Side-chain changes in a minibinder against a Methanothrix phosphodiesterase

The site on this glycerophosphodiester phosphodiesterase from Methanothrix posed a mixed chemical problem: aromatic and aliphatic side chains lay among charged groups and strands whose backbones offered hydrogen bonds. A binder had to cover the nonpolar surface without stranding the polar groups. All structures and outcomes here came from computation and remain untested predictions.

Target sequence: MPRSLDITRRQAPVFRPEKLTVTQEGLKEIATFADGVGPYKMYIEANPELVQWAHDDGLQVHTWTMRADSLPEKYSDFTEELNQFYFVYGVDGLFTDFTDRAVAFLQSAN

Starting binder, 71 residues: QPEYAIIIVPVPDEEFESEEDARAYLRKLKKMVREMKEEFRKEHSLPLFVFIGIGPGYPRGMTLPVEKKRR

Folding the sequences together gives this model.
């Protein structure tokens, strides 16, 4: 049985610390020693409640990475993605190499 | 004018054979962060905020986040 056995060998249970952190229970534990979380943006897309769970425990949320030159198909422009994360999902901040555009967006949203 | 310091600590995306081993790693992470905060306070008067980085390829400390509100 050739490489199909790699799939069989991976059916054994595996446990990732990362998976334990992106739960309501895991975020509560993180809040006992940290001040915020920095989740990959696709984890927020998959489960928007992650932001509220973090906020319920007093954690700030700084997501990553916003790239104006690598926009997910879901968004028609960078401004739409920024608005979604800052004001719909409600992240407290985000990482981007396009800082001038993020700053300008926030200034115009006031 | 520095108002605070930020340190980002990534959670490894390693695989473990048991849930208890993964949880033990997180307990070690917790202890490390608490010790780091204590050592920082001995050397600096600035508040230290620690963020736990979650996900593949977390961008380690190269840029500051663009925050909605100033603290």
């Amino acid at each position: 049985m050739p490489r199909s056995l790699d799939i069989t060998r991976r059916q054994a249970p595996v446990f990732r610390p990362e998976k334990l952190t992106v739960t309501q229970e895991g975020l509560k534990e993180i809040a006992t020693f940290a001040d915020g979380v920095g989740p990959y943006k696709m984890y927020i897309e998959a489960n928007p409640e992650l932001v509220q769970w973090a906020h319920d425990d007093g954690l700030q949320v700084h997501t990553w990475t916003m790239r104006a030159d690598s926009l997910p198909e879901k968004y028609s422009d960078f401004t739409e993605e920024l608005n979604q994360f800052y004001f719909v999902y409600g992240v407290d901040g985000l990482f981007t190499d396009f800082t001038d555009r993020a700053v300008a967006f926030l200034q115009s949203a006031n | 004018q520095p108002e605070y310091a930020i340190i980002i600590v990534p959670v490894p995306d390693e695989e473990f054979e048991s849930e208890e081993d993964a949880r033990a790693y997180l307990r070690k992470l917790k202890k490390m962060v608490r010790e780091m905060k204590e050592e920082f306070r001995k050397e600096h008067s600035l508040p230290l905020f620690v963020f736990i980085g979650i996900g593949p390829g977390y961008p380690r400390g190269m840029t500051l986040p663009v925050e909605k509100k100033r603290r």

Each variant was made from, and compared with, the best design so far, called the incumbent. All mutations were in the binder.

(1) The short version for Pro12→Gln, Glu15→Val and Ile54→Arg was that binding was predicted to worsen. Loop residue 15 lost its salt bridge to target Arg16, while position 12 remained without steady contacts. On the second strand, Arg54 kept its backbone hydrogen bonds but left target Val22, Val37 and Tyr43, a nonpolar patch that probably suited isoleucine better.

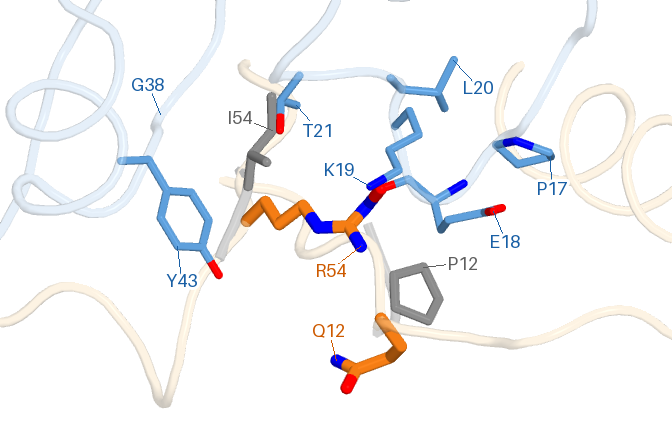
Ile54→Arg and Pro12→Gln are shown with target Glu18, Thr21 and Tyr43, with old side chains gray, new ones orange and target residues blue. These views use one predicted model apiece and draw its polar contacts as dashes; the text follows the consensus of the predictions, so the two can differ.

(2) With Ile8→Val, Ile52→His and Tyr58→Glu, predicted binding was greatly diminished. Val8, on the first strand, still met target Phe95. His52 placed a polar ring against target Ile30 and Phe33 and lost Ala34, while loop residue Glu58 gave up tyrosine's packing on target Gly38 and Trp64. Either loss of hydrophobic cover could have been costly.

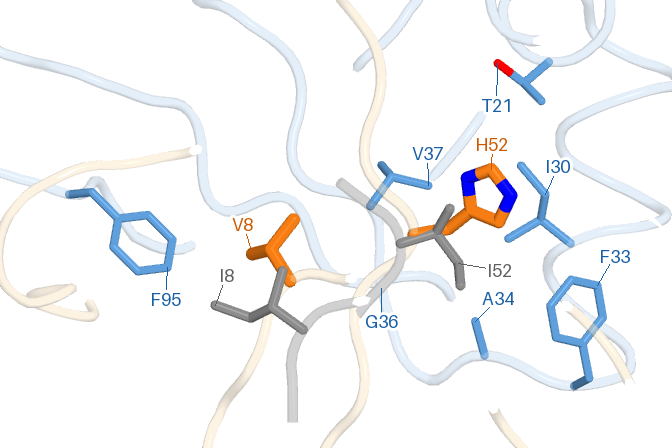
Ile52→His and Ile8→Val are shown with target Ile30, Phe33, Ala34 and Phe95.

(3) The Arg34→Gln, Gly53→Tyr and Gly57→Met variant was judged an impaired binder in the model. Tyr53 reached from the second strand to target Trp64, but loop residue Met57 found no steady partner and helix residue Gln34 only grazed the target. Binder Lys37 also lost its salt bridge to target Asp35, which may have offset the new aromatic contact.

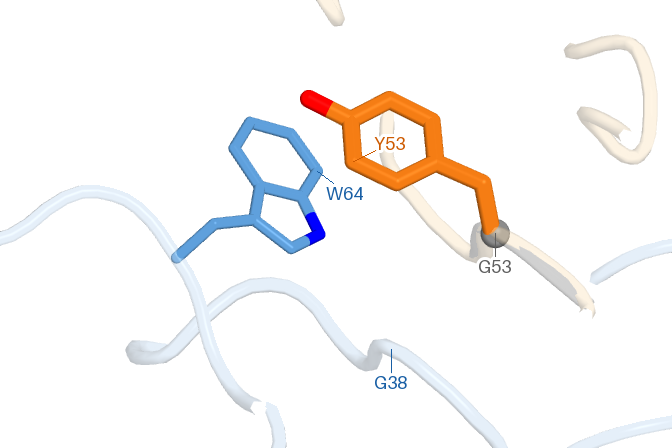
Gly53→Tyr is shown with target Gly38 and Trp64.

(4) For Ile54→His, Pro59→Val and Glu67→Thr, the prediction was weaker binding. His54 hydrogen-bonded to target Thr21 but lost Val22, Val37 and the backbone bond to Gly38, and the binder shifted. In the loops, Val59 added target Phe95, while Thr67 lost target His62. As with arginine, a polar residue at 54 seemed a poor replacement for isoleucine.

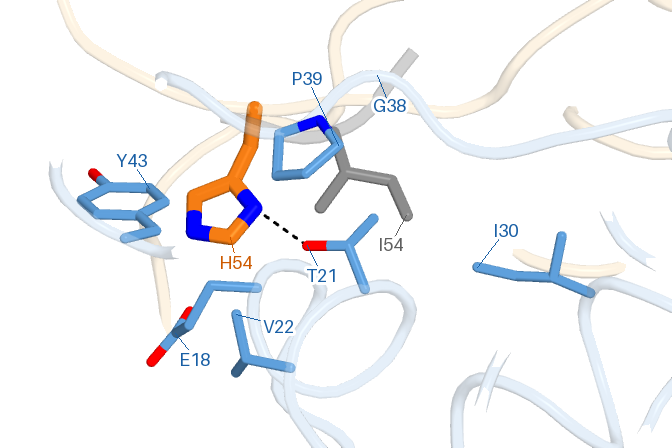
Ile54→His is shown with target Glu18, Thr21, Val22 and Tyr43.

(5) Tyr58→Ile, Pro65→Leu and Lys68→Leu left predicted binding about the same. Ile58 retained target Trp64, and Leu65, on the third strand, extended its packing to target Gly93 and Leu94. Loop residue Leu68 still lay against target Tyr86 and Phe87 but could not make lysine's side-chain hydrogen bonds. Gains and losses may have cancelled.

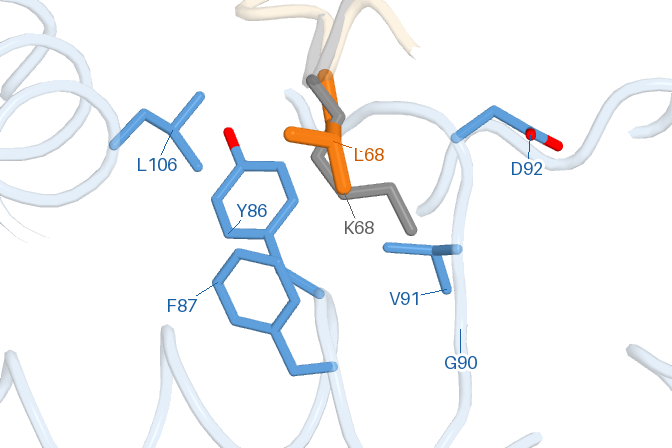
Lys68→Leu is shown with target Tyr86, Phe87, Val91 and Asp92.

(6) The verdict on Lys30→Phe, Phe49→Gln and Glu67→Arg was an equivalent binder, as modelled. On the helix, Phe30 traded a salt bridge to target Glu29 and a hydrogen bond to Thr32 for broader packing. Binder Arg34 took over Thr32, perhaps compensating. Gln49, on the second strand, still touched target Asp35, whereas Arg67 lost target His62.

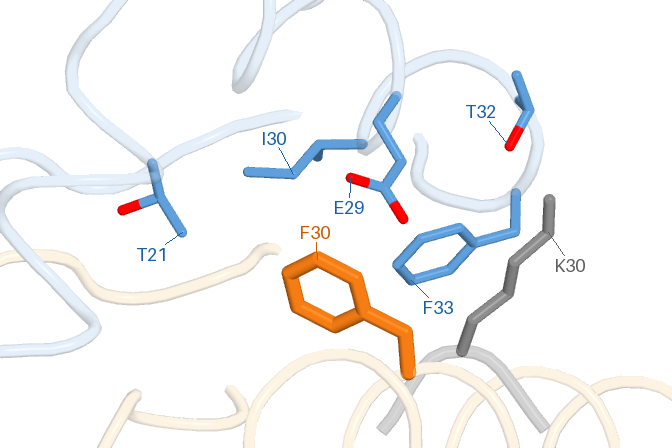
Lys30→Phe is shown with target Glu29, Ile30, Thr32 and Phe33.

(7) In short, Glu19→Pro, Val33→Ile and Leu48→Ile were expected to bind worse. Pro19 removed a helix contact with target Phe15, and binder Arg23 and Lys30 lost target Leu20 and Thr32, respectively. Ile33 still met target Phe33, and strand position 48 stayed peripheral. Proline may have disturbed how the start of the helix sat.

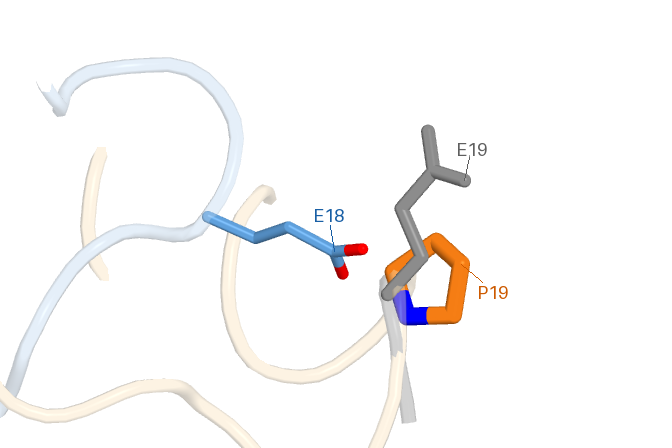
Glu19→Pro is shown with target Glu18, with the old binder overlaid on the new pose.

(8) With Asp13→Arg, Phe51→Trp and Arg71→Lys, predicted binding was essentially preserved. Loop residue Arg13 turned a like-charge pairing with target Glu18 into a salt bridge and hydrogen-bonded to Tyr43, but approached the positive target Arg16. Trp51, on the second strand, exchanged target Val37 and Gln60 for Asp35 and Phe95. Terminal Lys71 made no steady contact. The exchanges apparently balanced.

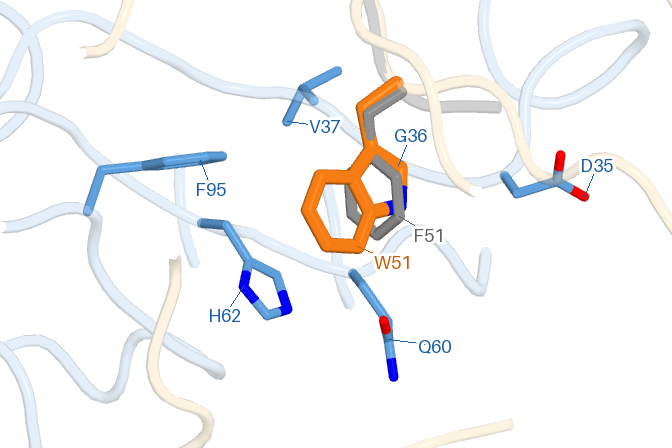
Phe51→Trp is shown with target Asp35, Val37, Gln60, His62 and Phe95.

(9) The loop variant Phe16→Tyr, Gly55→Tyr and Tyr58→Gln was modelled as a severely impaired binder. Tyr16 packed more widely but lost the backbone hydrogen bond to target Phe15, and Tyr55 gained one to target Tyr43. Gln58 scarcely reached target Trp64. Polar residues at 58 had now accompanied both large declines, whereas the isoleucine variant held level, suggesting a need for nonpolar contact there.

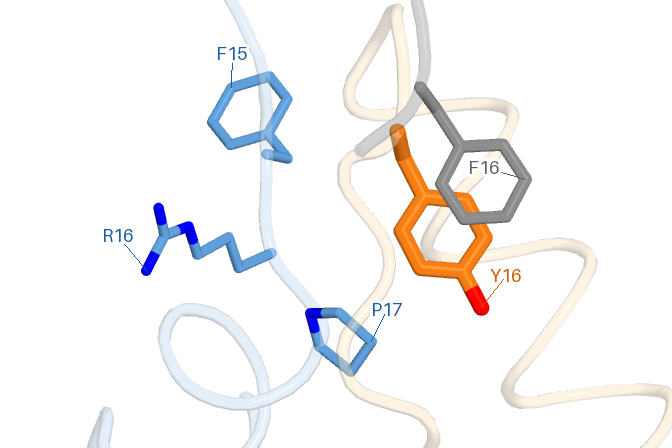
Phe16→Tyr is shown with target Phe15, Arg16 and Pro17.

(10) For Arg23→Tyr, Gly57→Glu and Pro59→Tyr, worse binding was predicted. Helix residue Tyr23 kept target Leu20 and added Glu29, Tyr59 stayed on target Trp64, and Glu57 found no steady partner. Binder Ala22 and Leu26 lost target Pro17 and Leu20, respectively, and Lys30 lost its salt bridge, so the larger ring may have unsettled the helix.

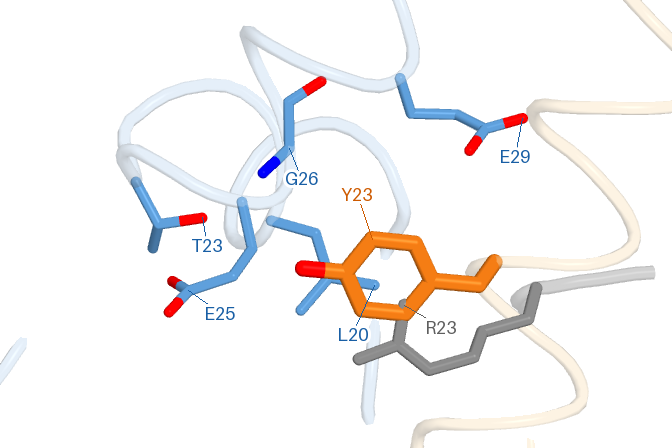
Arg23→Tyr is shown with target Leu20 and Glu29.

(11) Ser18→Lys, Glu19→Met and Lys30→His diminished predicted binding. Lys18, just before the helix, remained marginal, and Met19 added target Leu20 while binder Arg23 lost it. His30 kept target Phe33 but dropped the bonds to Glu29 and Thr32. Unlike in variant 6, binder Arg34 did not replace the Thr32 bond, which may have mattered.

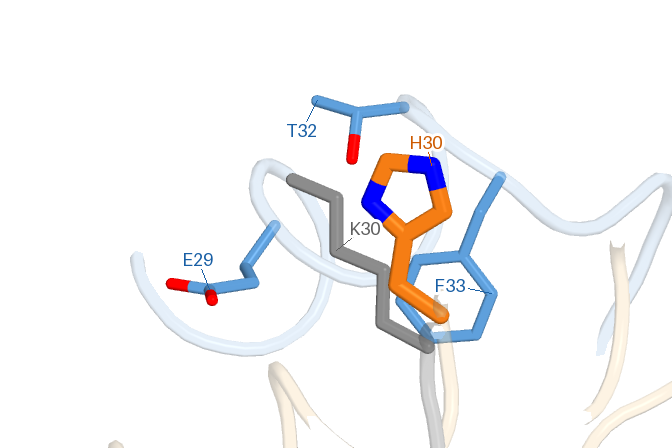
Lys30→His is shown with target Glu29, Thr32 and Phe33.

(12) The verdict on Lys30→Ala, Phe49→Ile and Gly53→Val was an improved binder, as modelled. Ala30 retained only target Phe33, but binder Arg34 hydrogen-bonded to Thr32 and also packed on Phe33. Ile49 kept target Asp35, and Val53 gained target Trp64. Tyrosine had reached that ring too, so any advantage of valine might have lain in its compact, strand-favoring shape. No mutation was isolated, and all three entered the new incumbent.

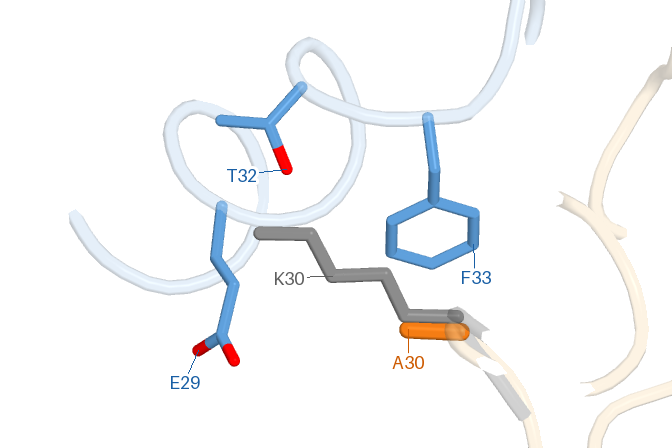
Lys30→Ala is shown with target Glu29, Thr32 and Phe33.

(13) Gly57→Asn, Met62→Leu and Leu64→Pro were, in brief, expected to weaken binding. In the incumbent, the third strand paired through Met62 and Leu64 with target Thr96 and Leu94, and Leu64 packed on target Thr99 and Val103. These contacts vanished, leaving Leu62 on target Phe95, while Asn57 stayed marginal. Proline, which has no backbone NH, probably disrupted the pairing.

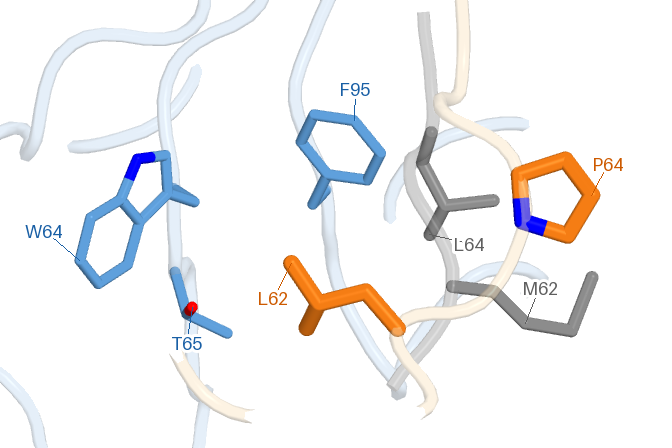
Leu64→Pro and Met62→Leu are shown with target Trp64, Thr65 and Phe95, with the old binder overlaid on the new pose.

(14) With Glu15→Gln, Phe51→Met and Leu64→Gln, predicted binding was reduced. Neutral Gln15 lost the salt bridge to target Arg16, and Met51 lost target Gln60. Gln64 gave up the same packing and backbone bonds as proline had, although glutamine can pair in a strand. This suggested that leucine's hydrophobic side chain helped hold the strand in place.

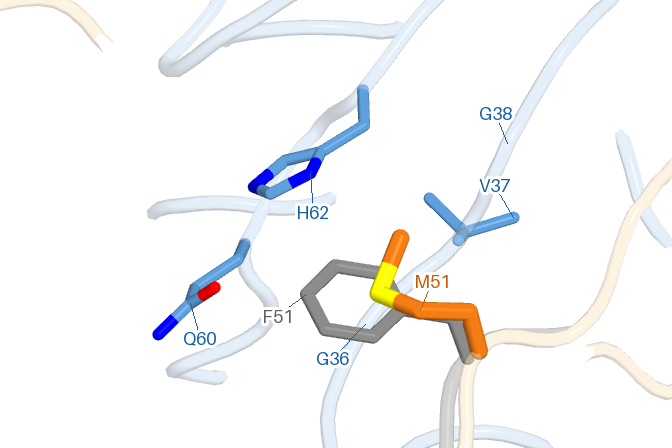
Phe51→Met is shown with target Gly36, Val37, Gln60 and His62.

(15) The Ser18→Met, Tyr25→Ala and Met62→Leu variant was judged an improved binder in the model. With binder Leu64 intact, Leu62 kept the backbone bond to target Thr96 and added packing on Thr99. Met18 remained marginal, and helix residue Ala25 largely released target Pro17. Binder Val11 and Leu29 gained target Thr21 and Phe33, respectively, though Ile54 lost target Val22. The added packing may explain the gain, and all three mutations were carried forward.

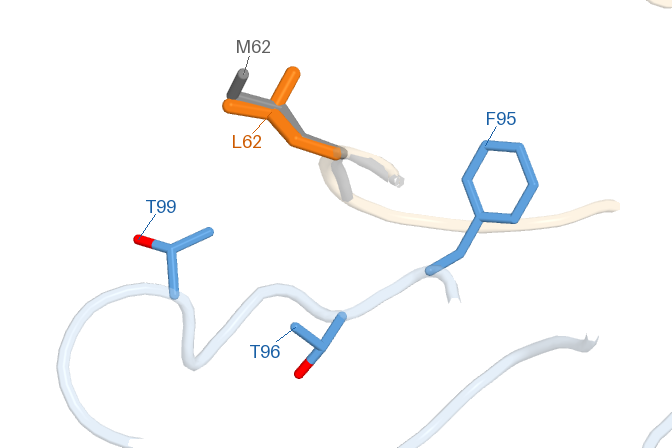
Met62→Leu is shown with target Phe95, Thr96 and Thr99.

(16) For Glu17→Asp, Ala22→Ile and Leu46→Ile, the prediction was poorer binding. The shorter Asp17 lost target Ala12, and loop position 46 remained out of contact. Helix residue Ile22 left target Phe15 and Pro17 for Leu20, the binder moved, and its Val11 lost target Pro17, Glu18 and Thr21. Isoleucine was probably too bulky for alanine's niche.

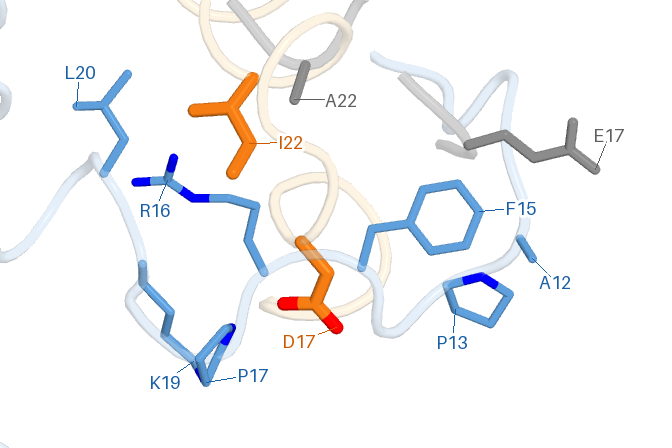
Ala22→Ile and Glu17→Asp are shown with target Ala12, Phe15, Pro17 and Leu20.

(17) Glu19→Asp, Ala22→Ile and Thr63→Gly sharply diminished predicted binding. Asp19 and Ile22 both lost target Phe15, the pose shifted, and binder Glu15 lost its salt bridge. On the third strand, Gly63 lacked threonine's hydrogen bond to target His62 and its packing on His62 and Phe95. Two separate parts of the interface appeared to loosen together.

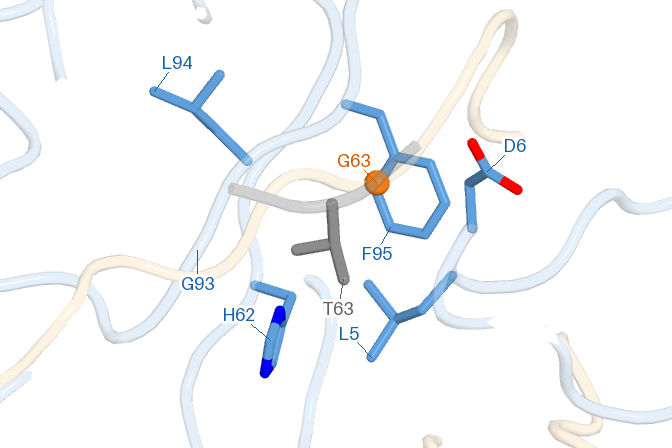
Thr63→Gly is shown with target His62, Leu94 and Phe95.

(18) Ala22→Ile, Glu43→Lys and Thr63→Gly gave an impaired binder in the model. Helix position 43 made no steady contact with either charge. Ile22 again left target Phe15 and Pro17, Gly63 again lost target His62, and the binder shifted. The decline was milder than in variant 17, hinting that keeping Glu19 helped, although position 43 also differed.

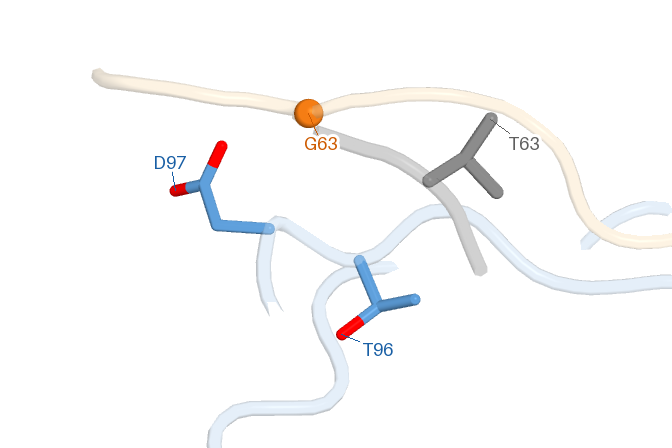
Thr63→Gly is shown with target Thr96 and Asp97, with the old binder overlaid on the new pose.

Variant 15 was the best design overall, carrying Ser18→Met, Tyr25→Ala, Lys30→Ala, Phe49→Ile, Gly53→Val and Met62→Leu. It was predicted to bind far better than the starting design, with a confidently modelled interface.

Final sequence: QPEYAIIIVPVPDEEFEMEEDARAALRKLAKMVREMKEEFRKEHSLPLIVFIVIGPGYPRGLTLPVEKKRR

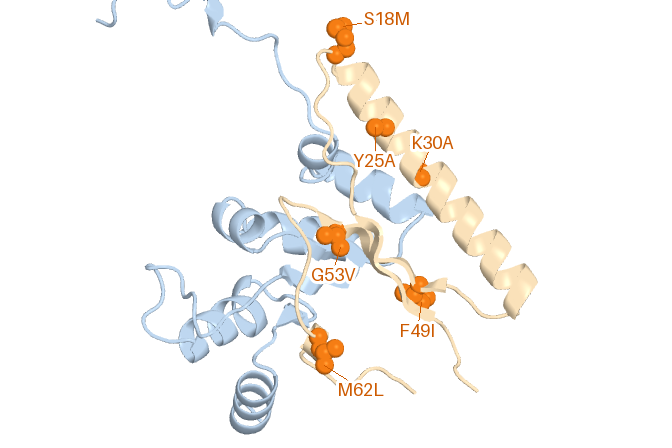
The final complex is shown with the target pale blue, the binder pale orange and side chains that differ from the start as orange spheres.

Because mutations came in groups, preferences at single positions remained inferences. The predictions favored two binder strands paired with the target's backbone and secured by nonpolar side chains. In one, Ile52 covered target Ile30 and Phe33, Val53 met Trp64, and Ile54 met Val37 and Tyr43. In the other, Leu62 and Leu64 packed on target Thr99, Leu64 also reached Val103, and Thr63 hydrogen-bonded to target His62.

On the helix, the predictions favored a small residue at 22 against target Phe15 and Pro17, and accepted alanine at 30 with Arg34 bonding to target Thr32. They retained acidic Glu15 and basic Lys37 opposite target Arg16 and Asp35. They argued against polar replacements at 52, 54, 58 and 64, proline at 19 or 64, added bulk at 22, and glycine at 63.